The binder covers a largely helical surface of a bacterial PadR-like transcriptional regulator, where hydrophobic side chains lie among charged ones. It is a 68-residue minibinder that meets this surface with two helices.

Target sequence: MRGRRGRGCGGQFLFSGEMLIPSILIILKKKSIHGYSLIEDLESIGIDTSLLHPSIVYRTLRMMEMHGLVASDWNTEGTGPARRIYTITDTGKGFLREWCLKAKRDIEMMEKLIKEAEGGE

Starting design: NQESKEIIEKLDEIQGHFEVVLAVARHKAKNNPSKESIESAKRLERLYKKFLVFKPNIIAFLRKQEQQ

Structure prediction before any mutation:
């Protein structure tokens, strides 16, 4: 563990990158987005963004595009300057599906272990 | 030892996964309440609270094993 985000008692990794990617994909599964609105979109589904700087968001989106999880294009239909719009790809949908399966399994394993420690009530 | 470190890292990962899932469930129950969304959020909340007790107990156990 190192870096400016690696502090706390181990439960503070929500936006260390590992969780930002699936959180962005959850939003993109519902709709295409502009990068500039992503912090508001994350908040709209209940994600705490208080430690999230916009530069991290743009860097994460670029990395996701490089890995094929999202695609972007220019939206010129508005009255302002062209804005980049992001959409989830089939690869991104697959990534999110695998993440959800793993998260679900981890939660089920945790529930089983806790019940065994409590004596199987 | 190396095995203990791997277990602790896995517990941190599980906590992170759970926190995202719980945040979304809480928000859904608040903004789109239904019998299903409210029950799901309550169930996940109770489980998360139990996990917060479970995790440090496991870590403390592992530390005792490392002290020999």
């Amino acid at each position: 563990m190192r870096g400016r985000r690696g502090r706390g008692c181990g439960g503070q990794f929500l936006f260390s990158g590992e969780m930002l990617i699936p959180s962005i994909l959850i939003i993109l599964k519902k709709k295409s987005i502009h990068g500039y609105s992503l912090i508001e979109d994350l908040e709209s589904i209940g994600i705490d963004t208080s430690l999230l700087h916009p530069s991290i968001v743009y860097r994460t989106l670029r990395m996701m595009e490089m890995h094929g999880l999202v695609a972007s294009d220019w939206n010129t239909e508005g009255t302002g300057p062209a804005r980049r719009i992001y959409t989830i790809t089939d690869t991104g949908k697959g990534f999110l599906r695998e993440w959800c399966l793993k998260a679900k399994r981890d939660i089920e394993m945790m529930e089983k272990l806790i019940k065994e420690a409590e004596g199987g009530e | 030892n190396q095995e203990s470190k791997e277990i602790i890292e896995k517990l941190d990962e599980i906590q992170g996964h759970f926190e995202v899932v719980l945040a979304v469930a809480r928000h859904k129950a608040k903004n789109n309440p239904s019998k299903e969304s409210i029950e799901s959020a309550k169930r996940l909340e109770r489980l998360y609270k139990k996990f917060l007790v479970f995790k440090p107990n496991i870590i403390a156990f592992l530390r005792k094993q490392e002290q020999q």

Nothing here comes from a binding experiment: all structures and outcomes are computed. Each round makes one or two substitutions in the working design, the best one so far, and is compared with it.

## Round 1: Ser40 to Lys

Ser40, in binder helix 2, has no steady contact with the target. With Ser40 to Lys, the predicted association seems to improve, and Lys40 enters the working design. The lysine makes no steady contact either, so the contacts do not explain the gain.

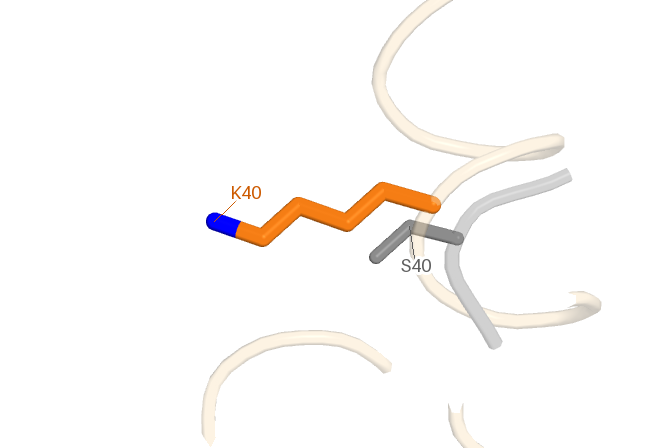
Ser40 to Lys, with the old side chain gray and the new one orange; target residues, blue in the close-ups, are too distant to appear here. These views use one predicted model apiece and draw its polar contacts as dashes; some don't hold up in repeat predictions, and the text doesn't count them.

## Round 2: Lys50 to Thr

Lys50, in helix 2, rests against target Ile114 and Glu118 and forms a salt bridge with the latter. For the Thr50 variant, predicted affinity declines sharply, and Lys50 stays. The variant cannot be placed reliably on the target. Threonine is short and neutral, so it probably replaces neither the packing nor the charge pair.

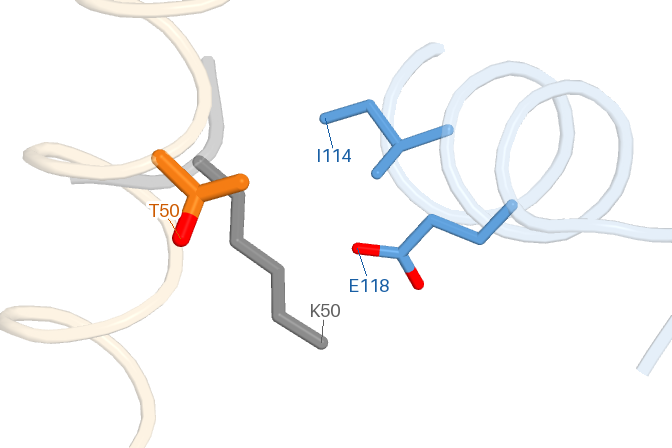
Lys50 to Thr, laid onto the earlier design's pose, with target Ile114 and Glu118.

## Round 3: Ile14 to Leu

Ile14, in helix 1, lies against target Asp106 and Met110. The Leu14 variant's expected affinity decreases, and the substitution is dropped. Its binding mode is uncertain. Leucine has the same size but branches farther from the backbone, which suggests that shape matters here as well as hydrophobicity.

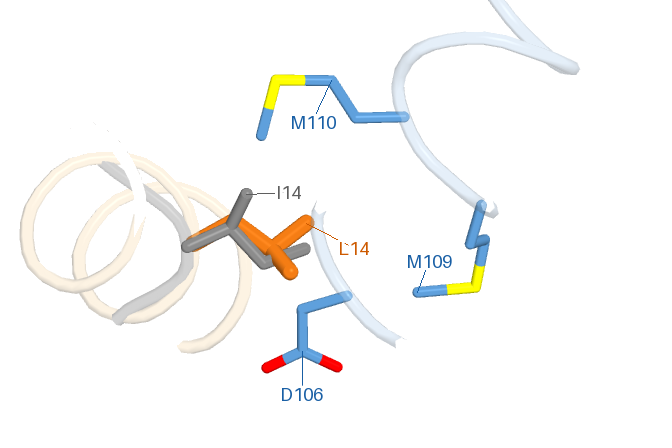
Ile14 to Leu, with target Asp106, Met109 and Met110.

## Round 4: Leu47 to Glu

Leu47, in helix 2, packs against target Glu111. Against the working design, Leu47 to Glu is predicted to be much weaker and is set aside. No dependable pose emerges. A likely cause is that a negative charge replaces a nonpolar side chain beside an acidic target residue.

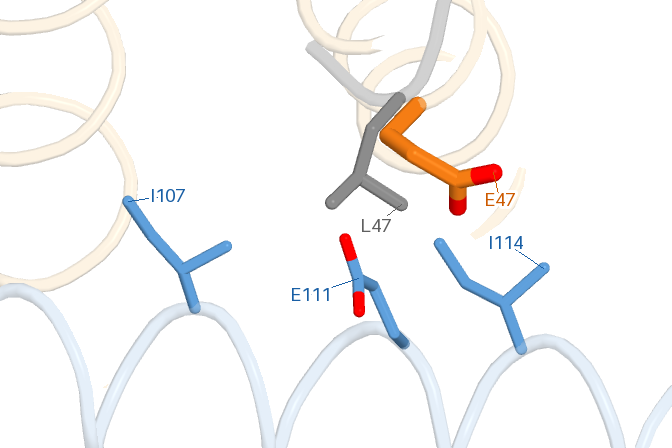
Leu47 to Glu, with target Ile107, Glu111 and Ile114.

## Round 5: Glu13 to Asp

Glu13, in helix 1, forms a salt bridge with target Lys102 and sits near the like charge of Asp106. With Glu13 to Asp, the modelled association seems to deteriorate, so Glu13 remains. The variant's position on the target is unclear. Aspartate keeps the charge but is one methylene shorter and may reach Lys102 less easily.

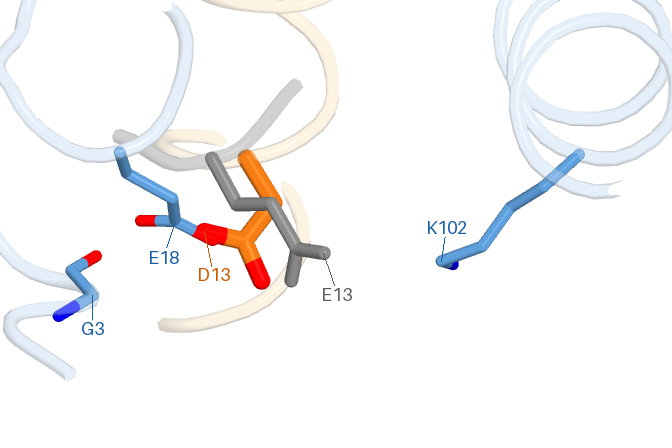
Glu13 to Asp, with target Gly3, Glu18 and Lys102.

## Round 6: Ile14 to Thr and Phe18 to Lys

In helix 1, Ile14 touches target Asp106 and Met110, while Phe18 touches Ile107 and Met110. For the double variant, computed affinity declines steeply, and neither substitution is kept. The complex cannot be modelled with confidence. Both changes put polar groups against a largely hydrophobic patch, a plausible cost, although their shares cannot be separated.

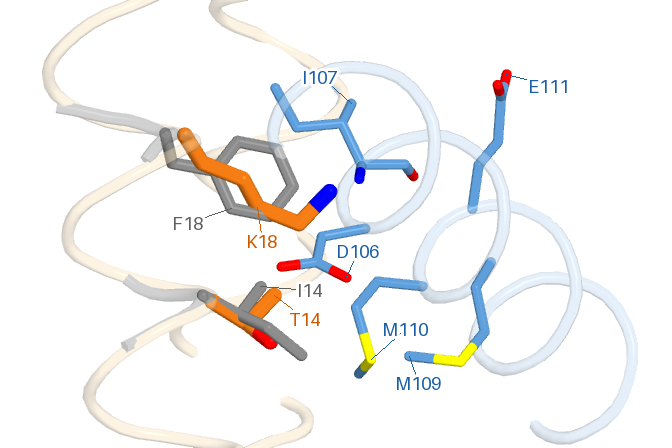
Ile14 to Thr and Phe18 to Lys, laid onto the earlier design's pose, with target Asp106, Ile107, Met109, Met110 and Glu111.

## Round 7: Ala23 to Val

Ala23, in helix 1, only grazes target Ile45 and the adjoining loop residues Gly46 and Ile47. The Val23 variant's predicted affinity is roughly maintained, and the working design keeps alanine. Valine does pack against these residues, so there appears to be room for it, but the added contact brings no clear benefit.

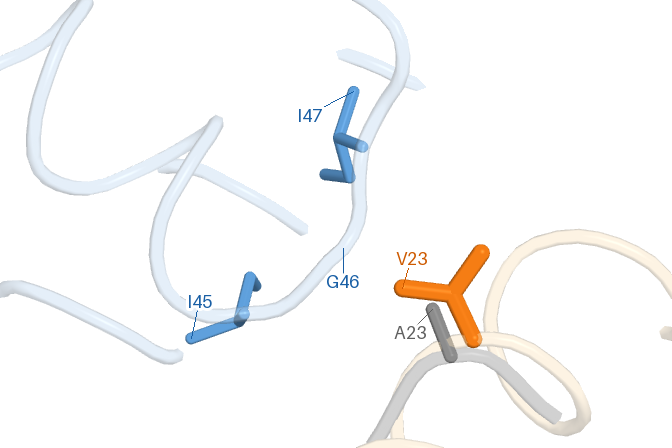
Ala23 to Val, with target Ile45, Gly46 and Ile47.

## Round 8: Arg43 to Gln

Arg43, in helix 2, forms a salt bridge with target Glu111. Compared with the working design, Arg43 to Gln is expected to be weaker and is not adopted. The shorter, neutral glutamine holds no steady contact with the target, and the missing charge pair probably accounts for the loss.

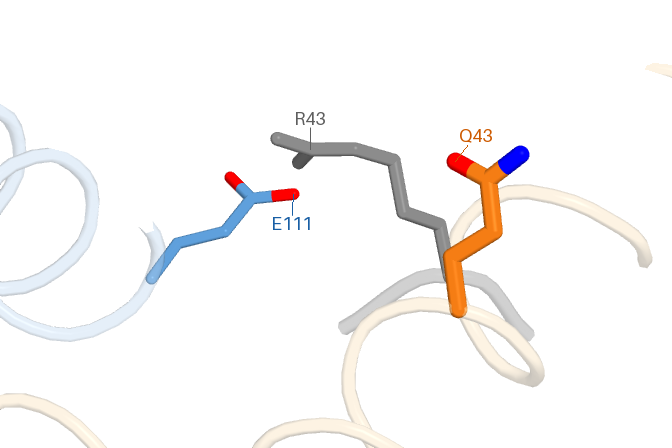
Arg43 to Gln, with target Glu111.

## Round 9: Val20 to Ala

Val20, in helix 1, sits against target Met19 and Trp99. With Val20 to Ala, the predicted association seems to deteriorate markedly, and valine is retained. The model settles on no trustworthy arrangement. Removing two methyl groups likely leaves a gap beside these large hydrophobic side chains.

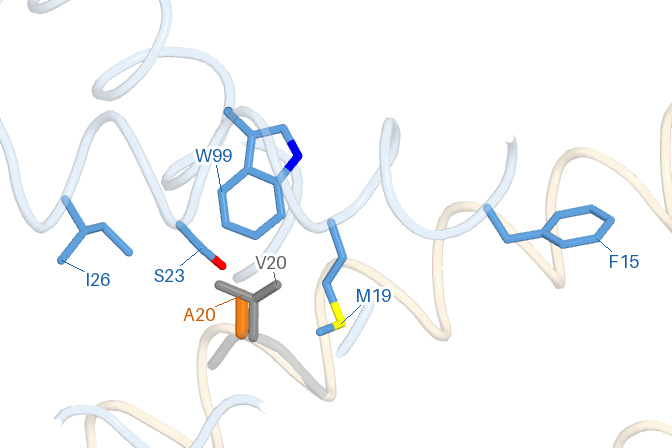
Val20 to Ala, with target Phe15, Met19, Ser23, Ile26 and Trp99.

## Round 10: Leu47 to Phe

Binder Leu47 lies against target Glu111, as in round 4. For the Phe47 variant, modelled affinity declines, and leucine stays. Phenylalanine still packs against Glu111, so no lost contact explains the result. Together with the larger drop for glutamate, this suggests a site that prefers a nonpolar side chain of moderate size.

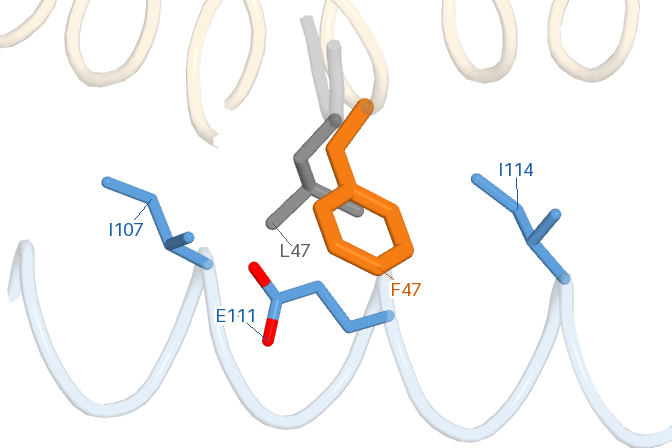
Leu47 to Phe, with target Ile107, Glu111 and Ile114.

## Round 11: Lys10 to Arg

Lys10, in helix 1, forms a salt bridge with target Asp106. The Arg10 variant's predicted affinity increases greatly, and it becomes the working design.

Arginine keeps the salt bridge, although it lies near the like charge of target Lys102. Elsewhere, binder Ile7 meets Met109, binder His17 gains a hydrogen bond to Trp99, and binder Phe54 leaves Met110 and Ile114 for Glu118. The broad guanidinium group may engage Asp106 better than an amine does, but these wider shifts could also contribute.

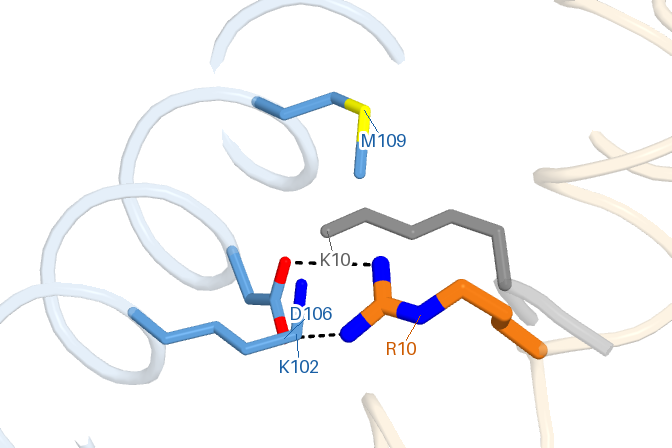
Lys10 to Arg, with target Lys102, Asp106 and Met109.

## Round 12: His17 to Lys and Pro56 to Ala

His17, in helix 1, packs against target Met19, Trp99, Lys102 and Ala103 and hydrogen-bonds to Trp99 and Asp106. Pro56, in helix 2, has no lasting target contact. Against the working design, the double variant is predicted to be stronger, and both substitutions are carried forward.

Lys17 still lies against Met19, Trp99 and Ala103 and now forms a salt bridge with Asp106, while Ala56 stays clear of the target. Binder Phe54 returns from Glu118 to Met110 and Ile114, Ile7 leaves Met109, and Phe18 leaves Met110. The new charge pair may help, as may removing a proline from a helix, but neither change is tested alone.

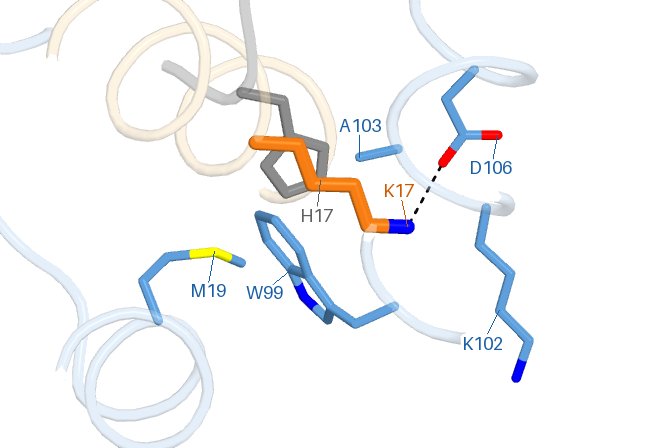
His17 to Lys, with target Met19, Trp99, Lys102, Ala103 and Asp106.

## Round 13: Ile14 to Val and Lys50 to Asp

Binder Ile14 rests on target Asp106 and Met110, and binder Lys50 lies against Ile114 while pairing with Glu118. With both substitutions, the computed association seems to deteriorate severely, and the pair is discarded. Val14 scarcely reaches Met110. Asp50 still touches Ile114 but brings a negative charge close to Glu118. Thinner packing and charge repulsion are both plausible causes, in unknown proportion.

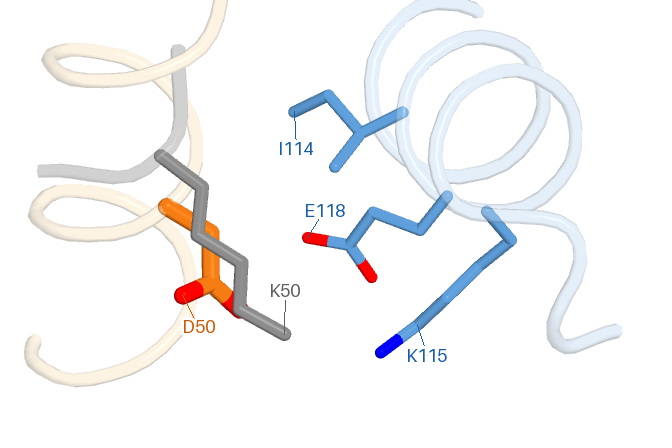
Lys50 to Asp, with target Ile114, Lys115 and Glu118.

## Round 14: Lys28 to Glu

Lys28, in helix 1, makes no persistent contact with the target. For the Glu28 variant, expected affinity holds about steady, and the working design is unchanged. Glutamate also stays free of the target, which probably explains why reversing the charge matters so little.

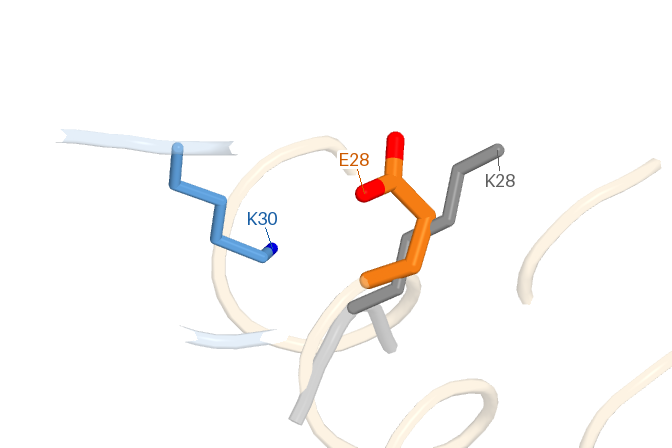
Lys28 to Glu, with target Lys30.

## Round 15: Ala23 to Tyr and Tyr48 to Phe

Binder Ala23 brushes target Ile45, Gly46 and Ile47, while Tyr48, in helix 2, has no steady target contact. The double variant's predicted affinity decreases sharply, and neither change is taken up. Its placement on the target is unreliable. Tyrosine may be too bulky for a space that accepts valine, though an effect of Phe48 on the binder itself cannot be excluded.

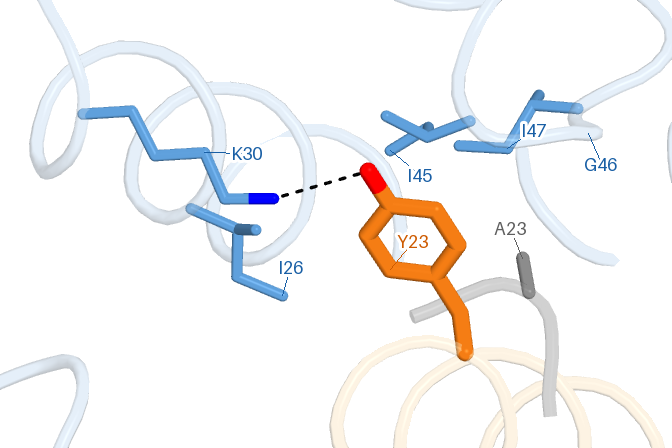
Ala23 to Tyr, with target Ile26, Lys30, Ile45, Gly46 and Ile47.

## Round 16: Lys17 to Leu

Binder Lys17 lies along target Met19, Trp99 and Ala103 and forms a salt bridge with Asp106. Relative to the working design, Lys17 to Leu is predicted to be far weaker, so lysine remains. Leucine packs against the same residues but cannot pair with Asp106, and a salt bridge from binder Glu13 to target Lys102 does not compensate. Histidine and lysine both offer Asp106 a polar partner, which this position appears to need.

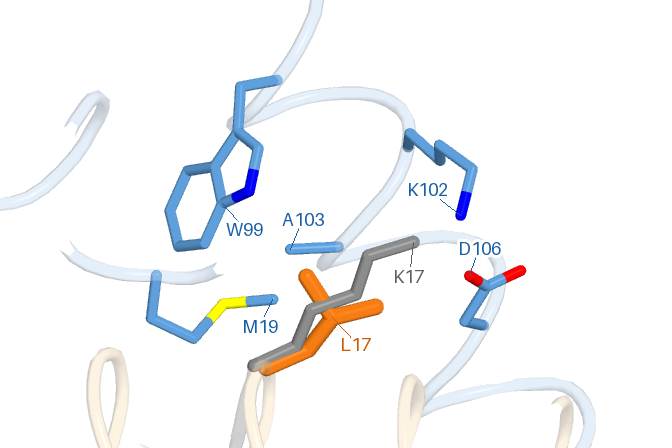
Lys17 to Leu, with target Met19, Trp99, Lys102, Ala103 and Asp106.

## The final design

The best design overall comes from round 12 and carries Lys10 to Arg, His17 to Lys, Ser40 to Lys and Pro56 to Ala. It is predicted to bind far more strongly than the starting design, and its interface is modelled with confidence.

Final sequence: NQESKEIIERLDEIQGKFEVVLAVARHKAKNNPSKESIEKAKRLERLYKKFLVFKANIIAFLRKQEQQ

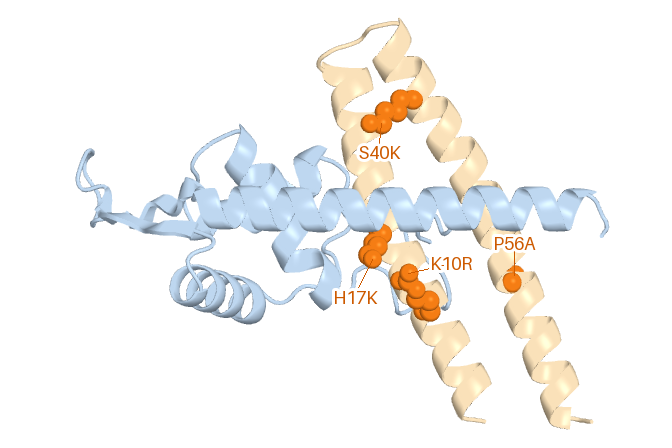
The final complex, with the target pale blue, the binder pale orange and the side chains that differ from the start as orange spheres.

## What the predictions favor

The predictions favor positive side chains facing the target's acidic residues: binder Arg10 and Lys17 at Asp106, and Lys50 at Glu118. Arg43 and Glu13 are also preferred to the shorter replacements tried, although their salt bridges are absent from the final model.

Alongside these charges, the models favor closely fitted nonpolar residues: binder Ile14 against target Met110, Val20 against Met19 and Trp99, and Leu47 against Glu111. Binder Phe18 and Val21 cover target Ile107, Val24 meets Ile26, Phe51 and Phe54 cover Met110, and Phe54 also reaches Ile114 and Ala117. Binder His27 hydrogen-bonds to the backbone of target Ser44. None of these additional contacts is tested in isolation.

The predictions argue against acidic residues facing target Glu111 or Glu118, a purely nonpolar side chain at binder position 17, and shortening position 20 or 50. They also disfavor reshaping Ile14, enlarging Leu47 and, less certainly, placing a bulky ring at position 23.